# Reading an antibody interface on a glyoxalase

The starting design is an antibody Fv set against a Lachnospiraceae glyoxalase, possibly one domain of it. All structures and binding outcomes here are computational estimates, and none has been measured.

Target: MVYDKKVLQVFLKNQGKLFDESVADSLEEADEFLDDCCAQVCDSKKALVKYMKDNLDCGGMSDSEILDSAEVFDIGDGRYLVVEG

Starting design: VH: EVQLVESGGALVQPGRSLRLSCAASGFTGRILFMHWVRQAPGKGLEWVSGIFFFRNRTGYADSVKGRFTISRDNAKNSLYLQVNSLRAEDTALYYCVKHGALGRLGGRGKLGGMYWGQGTLVTVSS VL: DIVMTQFPLSLPVTPGEPASISCRSSQSLLDKFGNNKLDWYLQKPGQSPQLLIYLASNRASGVPDRFSGSGSGTDFTLKISRVEAEDVGVYYCMQSLETRTFGQGTRLEIK

The predicted pose of the binder on its target:
Amino acid sequence: MVYDKKVLQVFLKNQGKLFDESVADSLEEADEFLDDCCAQVCDSKKALVKYMKDNLDCGGMSDSEILDSAEVFDIGDGRYLVVEG
Amino acid sequence: EVQLVESGGALVQPGRSLRLSCAASGFTGRILFMHWVRQAPGKGLEWVSGIFFFRNRTGYADSVKGRFTISRDNAKNSLYLQVNSLRAEDTALYYCVKHGALGRLGGRGKLGGMYWGQGTLVTVSS
Amino acid sequence: DIVMTQFPLSLPVTPGEPASISCRSSQSLLDKFGNNKLDWYLQKPGQSPQLLIYLASNRASGVPDRFSGSGSGTDFTLKISRVEAEDVGVYYCMQSLETRTFGQGTRLEIK
């Protein structure tokens, strides 16, 4: 597995904010999907904001707006997952 | 410059078959979902079939199940719909639809959003 | 089968005024993850349809923020805060909980 179980569980639960159909229905499917799209785990809010500004079209967005983006998944332990699709 | 171009629509008698094609070009991102959606003249939209490319998952509307088959040719970046045992109620403009992630932010080098072709007309008349 | 019912079917509006379109499903569209499997589309005259809102309330890429979606379960609403001339067309809701089913459409016209 490329991603830890906590990351995978958060994605499985919340994938609907980016996709109108299920892209994964199990931990194994989520791991394969996220690996294929090179999804990024950021270890802090600061790391998330830097990653988003470097890699997505989020210029002019506040830190709050970045955190609320459909592409951002709050893991709940201080980490964030970014999925670009 | 993203293009979805459908072809294969024709005027045919009931009970005949057609093969509809959709050529996708001009995108550099991932294709996750493709669909066929049809619209009878002067009527609303009807979903026909869909395919999830990452896991090769397909679905069909009840009205076409058993008669229609959706497929993809990965080498040609093309989507197909084999339409068998055609009926008068299958008369419609058939759209090809493609999408991946639906969020508002674009990634570098990726083409997000949903794209529809212009449609190919199938007319079933005795 | 999940039946999708839209109202009104015809909606004449004056530019600059708000508009509201309702969609009701014959059964709840909540999936096991709590997502409302309801999308909104616009088909402008002579054009292919385009996605406006996915999963009840999420605006698709490039959709102006004057469009908003709300609702849960069986009752959903699309709102346009200030209608513009380019908003003319037929609006469809669509469920994706079991296969996909469109509503019958709402024709929005400028007076």

Numbering runs sequentially along each chain. Heavy-chain Leu32, Phe33, Phe52 and Phe54 cover a target patch that includes Phe19, Val23 and Phe33, while heavy-chain Arg30 and Arg55 pair with acids on the adjoining helix. CDR-H3 stretches from target Leu18 to Glu71, and the light chain meets the target from Lys13 to Glu21.

## Round 1: light-chain Asn35Arg

What does a longer, charged side chain do in CDR-L1?

Prediction: Asn35Arg ranks better than the start. Asparagine only grazes target Lys13 and Gly16, whereas arginine hydrogen-bonds to the Gly16 backbone, probably thanks to its reach. This variant becomes the current lead.

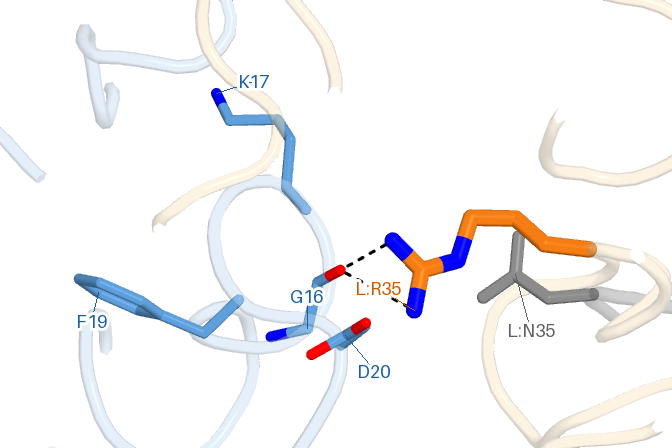
Light-chain Asn35Arg near target Gly16, Lys17, Phe19 and Asp20, with the old side chain gray, the new orange and the target blue. Only one of the repeated predictions is pictured each time, with dashes for its possible hydrogen bonds; the description keeps to bonds found in a majority of the models.

## Round 2: heavy-chain Arg57Trp and Leu105Asp, light-chain Arg35Gly

How does the design fare with two arginines and a leucine replaced?

Prediction: The trio ranks far worse, and the pose shifts. The arginines' hydrogen bonds to the target backbone at Ser22 and Gly16 disappear, as does leucine's packing on target Met61 and Glu71. Aspartate may be unwelcome beside that glutamate, though no mutation is isolated.

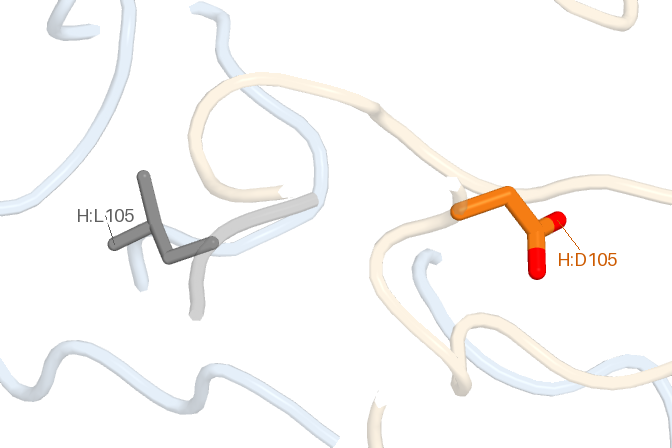
Heavy-chain Leu105Asp, with no target residue close enough to draw.

## Round 3: heavy-chain Ala101Asn

What follows from putting an amide at this CDR-H3 position?

Prediction: Ala101Asn leaves computed binding about level. Asparagine rests on target Leu18 and Gly85, as alanine does, but loses Phe19. Its amide finds no hydrogen-bond partner on the target, and the current lead stays.

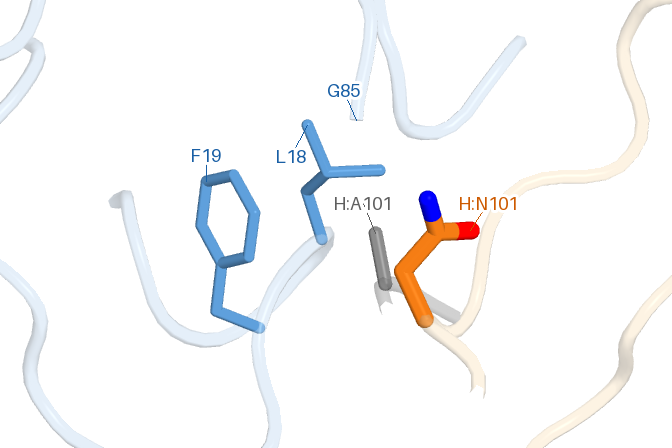
Heavy-chain Ala101Asn beside target Leu18, Phe19 and Gly85.

## Round 4: light-chain Arg100Tyr

What happens when tyrosine replaces arginine in CDR-L3?

Prediction: The effect of Arg100Tyr is negative. Salt bridges to target Asp20 and Glu21 give way to a hydrogen bond with Glu21. In these surroundings, that apparently does not repay the lost charge pairing.

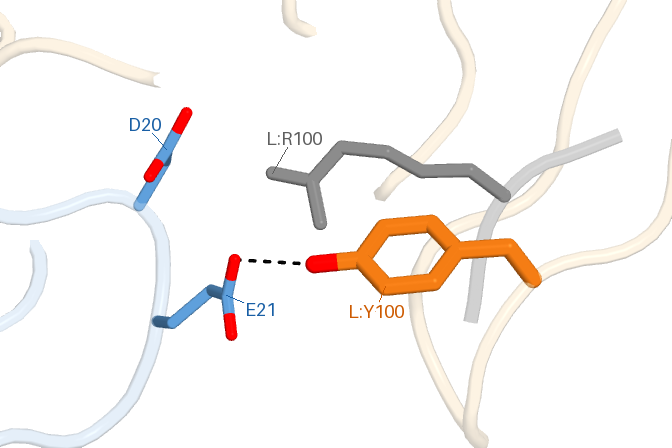
Light-chain Arg100Tyr beside target Asp20 and Glu21.

## Round 5: heavy-chain Leu32Tyr and Phe54Lys, light-chain Phe33Asp

How do more polar residues compare at three packing positions?

Prediction: Computed binding goes down sharply, and the binder shifts. Heavy-chain Tyr32 keeps target Phe19 but loses Phe33. Lysine gives up phenylalanine's packing on target Glu32, Phe33 and Asp36, and aspartate leaves target Lys13, Asn14 and Gly16. Lost nonpolar coverage is a plausible shared cause.

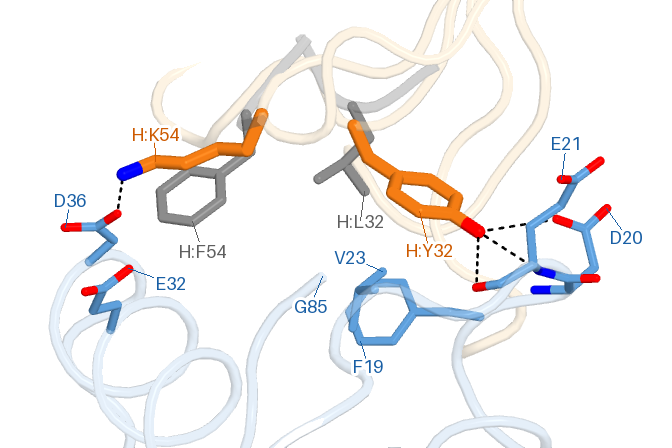
Heavy-chain Leu32Tyr and Phe54Lys near target Phe19, Glu32 and Asp36.

## Round 6: heavy-chain His99Glu and Leu102Pro, light-chain Phe33Tyr

What do an acid, a proline and an added hydroxyl do together?

Prediction: They are expected to hurt badly, and no reliable pose emerges. In the current lead, heavy-chain His99 lies near target Asp20 and Glu21, which could repel glutamate. Heavy-chain Leu102 bonds backbone to backbone with target Leu18, and proline lacks a backbone NH. Both explanations remain conjecture.

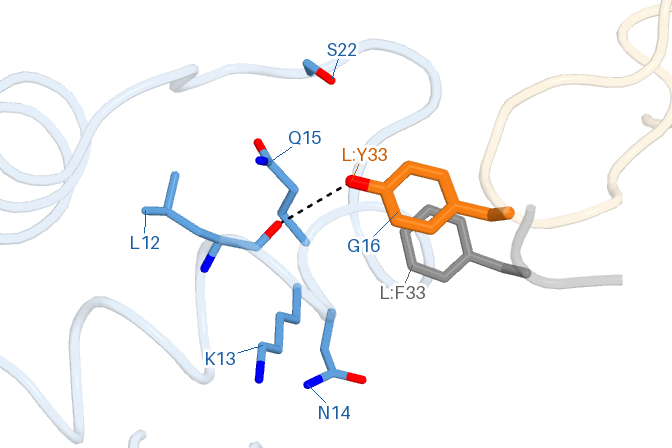
Light-chain Phe33Tyr near target Lys13, Asn14 and Gly16.

## Round 7: heavy-chain Arg55Ile and Leu102Thr, light-chain Phe33Gln

How does the interface respond to changes in three separate loops?

Prediction: This variant ranks far worse, with its placement uncertain. Isoleucine cannot reproduce arginine's salt bridges to target Glu29 and Glu32. Threonine offers less surface for target Leu18 and Asp20, and glutamine removes the ring beside target Asn14. Any of these could contribute.

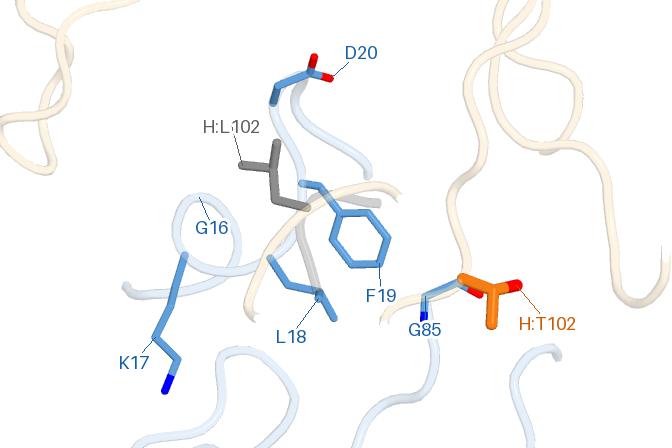
Heavy-chain Leu102Thr, laid onto the earlier pose, near target Leu18, Phe19 and Asp20.

## Round 8: heavy-chain Leu32Tyr, Phe54Lys and Gly103Ile

What if the tyrosine and lysine return alongside a bulkier CDR-H3 residue?

Prediction: The effect is strongly negative, and the complex cannot be modelled with confidence. Both heavy-chain Leu32 and Phe54 normally pack on target Phe33. Isoleucine also adds bulk where glycine skims target Leu18, Ala70 and Glu71, so crowding is possible.

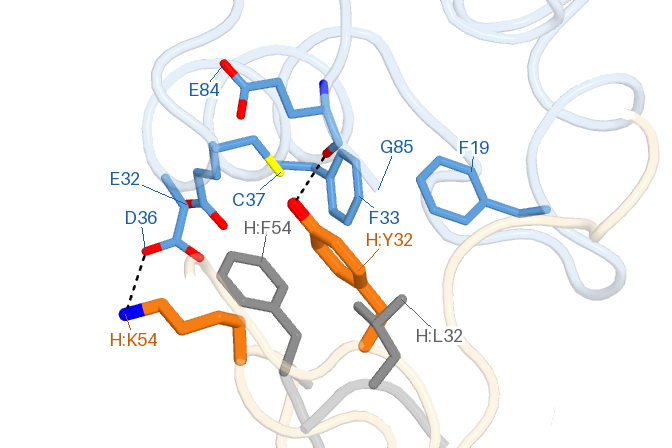
Heavy-chain Phe54Lys and Leu32Tyr near target Phe19, Glu32, Phe33 and Asp36.

## Round 9: heavy-chain Leu32Met, Arg104Ile and Leu105Tyr

How do different hydrophobic shapes fit in CDR-H1 and CDR-H3?

Prediction: Computed binding falls steeply. Methionine loses leucine's hold on target Phe19 and Phe33. Isoleucine keeps the backbone bond to target Glu71 and packs against it, but tyrosine leaves Met61 and Glu71 and merely brushes Asp57. Shape seems to matter as well as hydrophobicity.

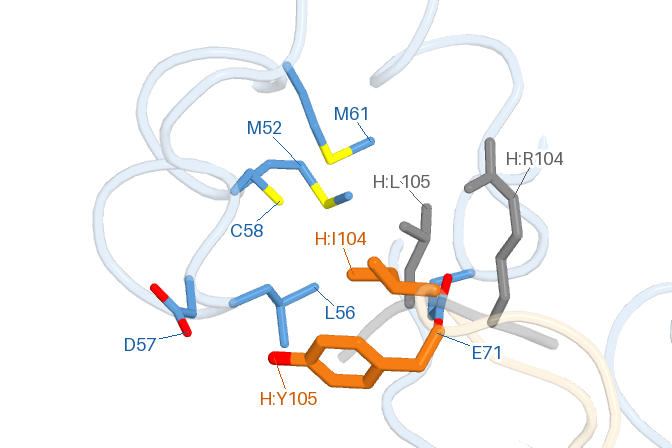
Heavy-chain Leu105Tyr and Arg104Ile near target Asp57, Met61 and Glu71.

## Round 10: heavy-chain Phe54Ile, Arg104Glu and Gly106Asn

What comes of a smaller hydrophobe, a charge reversal and a new amide?

Prediction: The combination ranks much worse. Isoleucine retains target Phe33 but loses Glu32 and Asp36. Glutamate keeps the backbone bond to target Glu71 while bringing negative charge to an acidic surface. Asparagine, like glycine, hardly engages the target.

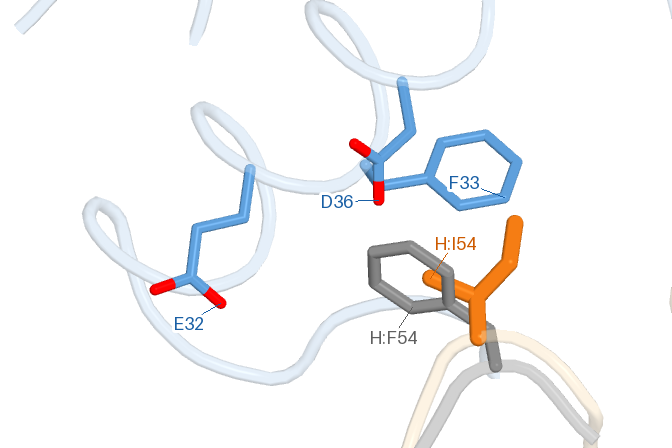
Heavy-chain Phe54Ile beside target Glu32, Phe33 and Asp36.

## Round 11: heavy-chain His99Gln, Ala101Asn and Leu102Tyr

What do neutral hydrogen-bonding side chains do in CDR-H3?

Prediction: This set is expected to help. Glutamine hydrogen-bonds to target Asp20, which histidine barely reaches. Tyrosine preserves the backbone bond to target Leu18, adds packing on Phe19 and also bonds to Asp20. Ala101Asn makes little difference alone, so the other two are likelier contributors. All three enter the current lead.

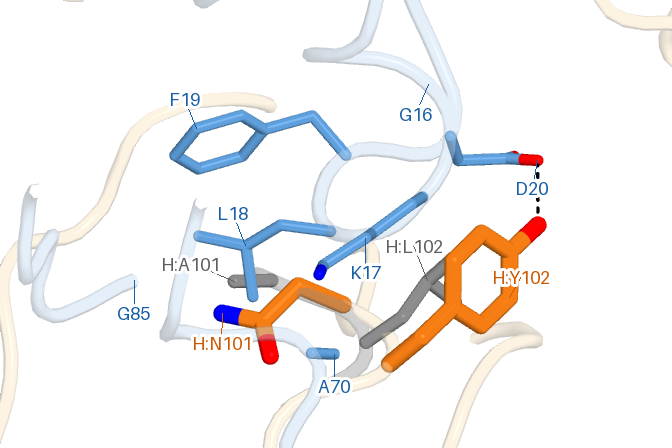
Heavy-chain Leu102Tyr and Ala101Asn near target Leu18, Phe19 and Asp20.

## Round 12: heavy-chain Asn101Pro and Tyr102Asp, light-chain Lys37Arg

How do proline, aspartate and arginine fare around target Asp20?

Prediction: Computed binding goes far down. Proline retains only target Leu18. Aspartate keeps the backbone bond but loses tyrosine's packing and its bond to target Asp20, which it may repel. Arginine holds the Asp20 backbone but lacks lysine's salt bridge.

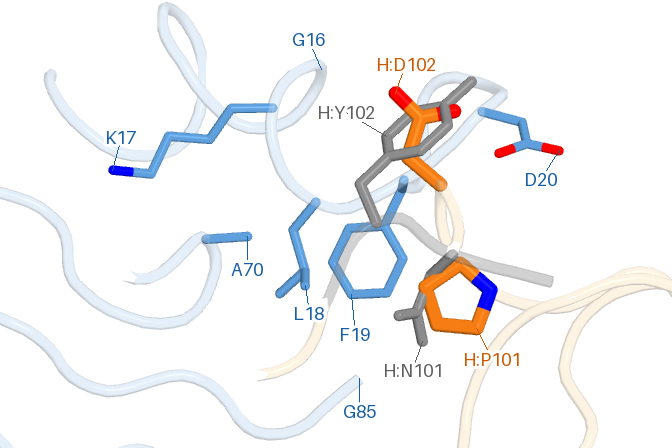
Heavy-chain Tyr102Asp and Asn101Pro near target Leu18, Phe19 and Asp20.

## Round 13: heavy-chain His35Gln and Asn56Gly, light-chain Arg100Tyr

What does Arg100Tyr do with new companions and an altered CDR-H3?

Prediction: The variant ranks better. Tyrosine trades arginine's salt bridges for packing and a hydrogen bond on target Asp20, while heavy-chain Arg57 now pairs with target Glu21. Neither heavy-chain mutation makes a firm target contact, leaving their roles unexplained. The contrast with round 4 suggests that context matters. All three join the current lead.

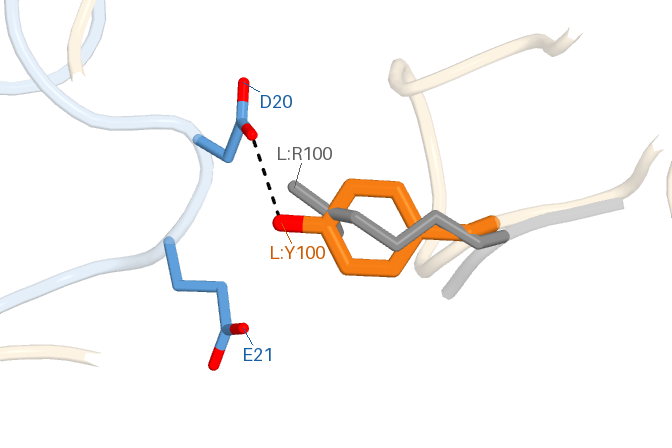
Light-chain Arg100Tyr beside target Asp20 and Glu21.

## Round 14: heavy-chain Leu105Ile and Gly106Ser, light-chain Glu98Ser

What changes with a leucine isomer and two serines?

Prediction: The ranking is essentially unchanged. Isoleucine keeps target Met52, Leu56 and Glu71 and adds Asp57, Cys58 and Met61. Heavy-chain Ser106 gains a backbone bond to Glu71, while light-chain position 98 stays off the target. Why the extra contacts bring no gain is unclear, and the current lead stands.

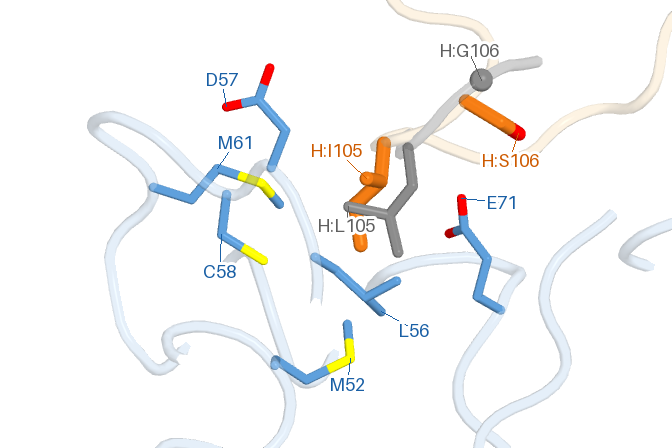
Heavy-chain Leu105Ile and Gly106Ser near target Met52, Leu56, Met61 and Glu71.

## Round 15: heavy-chain Arg30His, Phe54Leu and Gly103Arg

What if one arginine is removed, another added and a ring replaced?

Prediction: The effect is heavily negative, with no trustworthy pose. Histidine is a poor substitute in the salt bridge to target Asp36, leucine offers target Phe33 no ring, and arginine may crowd glycine's place near target Leu18. These possibilities cannot be separated.

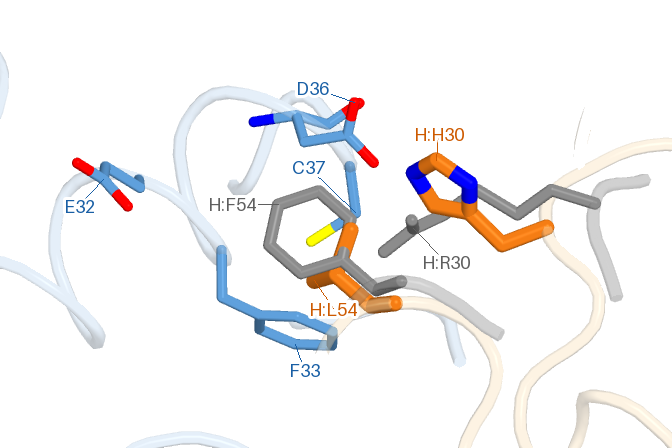
Heavy-chain Arg30His and Phe54Leu, laid onto the earlier pose, near target Glu32, Phe33 and Asp36.

## What does this target want from a binder?

The round 13 design is best overall, ranking far above the start with a confidently predicted interface. It carries heavy-chain His35Gln, Asn56Gly, His99Gln, Ala101Asn and Leu102Tyr, plus light-chain Asn35Arg and Arg100Tyr.

Final design: VH: EVQLVESGGALVQPGRSLRLSCAASGFTGRILFMQWVRQAPGKGLEWVSGIFFFRGRTGYADSVKGRFTISRDNAKNSLYLQVNSLRAEDTALYYCVKQGNYGRLGGRGKLGGMYWGQGTLVTVSS VL: DIVMTQFPLSLPVTPGEPASISCRSSQSLLDKFGRNKLDWYLQKPGQSPQLLIYLASNRASGVPDRFSGSGSGTDFTLKISRVEAEDVGVYYCMQSLETYTFGQGTRLEIK

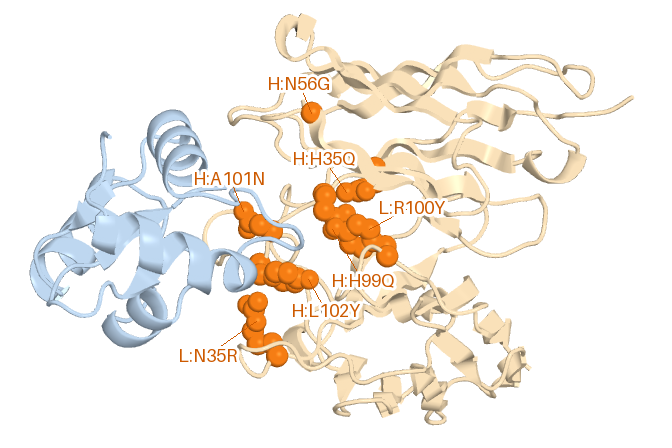
The final complex, with the target pale blue, the binder pale orange and changed side chains as orange spheres.

The predictions favor nonpolar cover for target Phe19, Val23 and Phe33 from heavy-chain Leu32, Phe33, Phe52 and Phe54, with heavy-chain Arg30, Arg55 and Arg57 meeting nearby acids. Around target Asp20, they favor hydrogen-bond donors: heavy-chain Gln99 and Tyr102 and, in this context, light-chain Tyr100. Light-chain Phe33 and Arg35 suit the stretch around target Gly16, and leucine or isoleucine at heavy-chain 105 suits the patch by target Met52 and Leu56.

They argue against acids or prolines in CDR-H3, bulk at heavy-chain Gly103, and replacing heavy-chain Leu32, heavy-chain Phe54 or light-chain Phe33. Each warning comes from combined mutations, so the cost of any single change remains uncertain.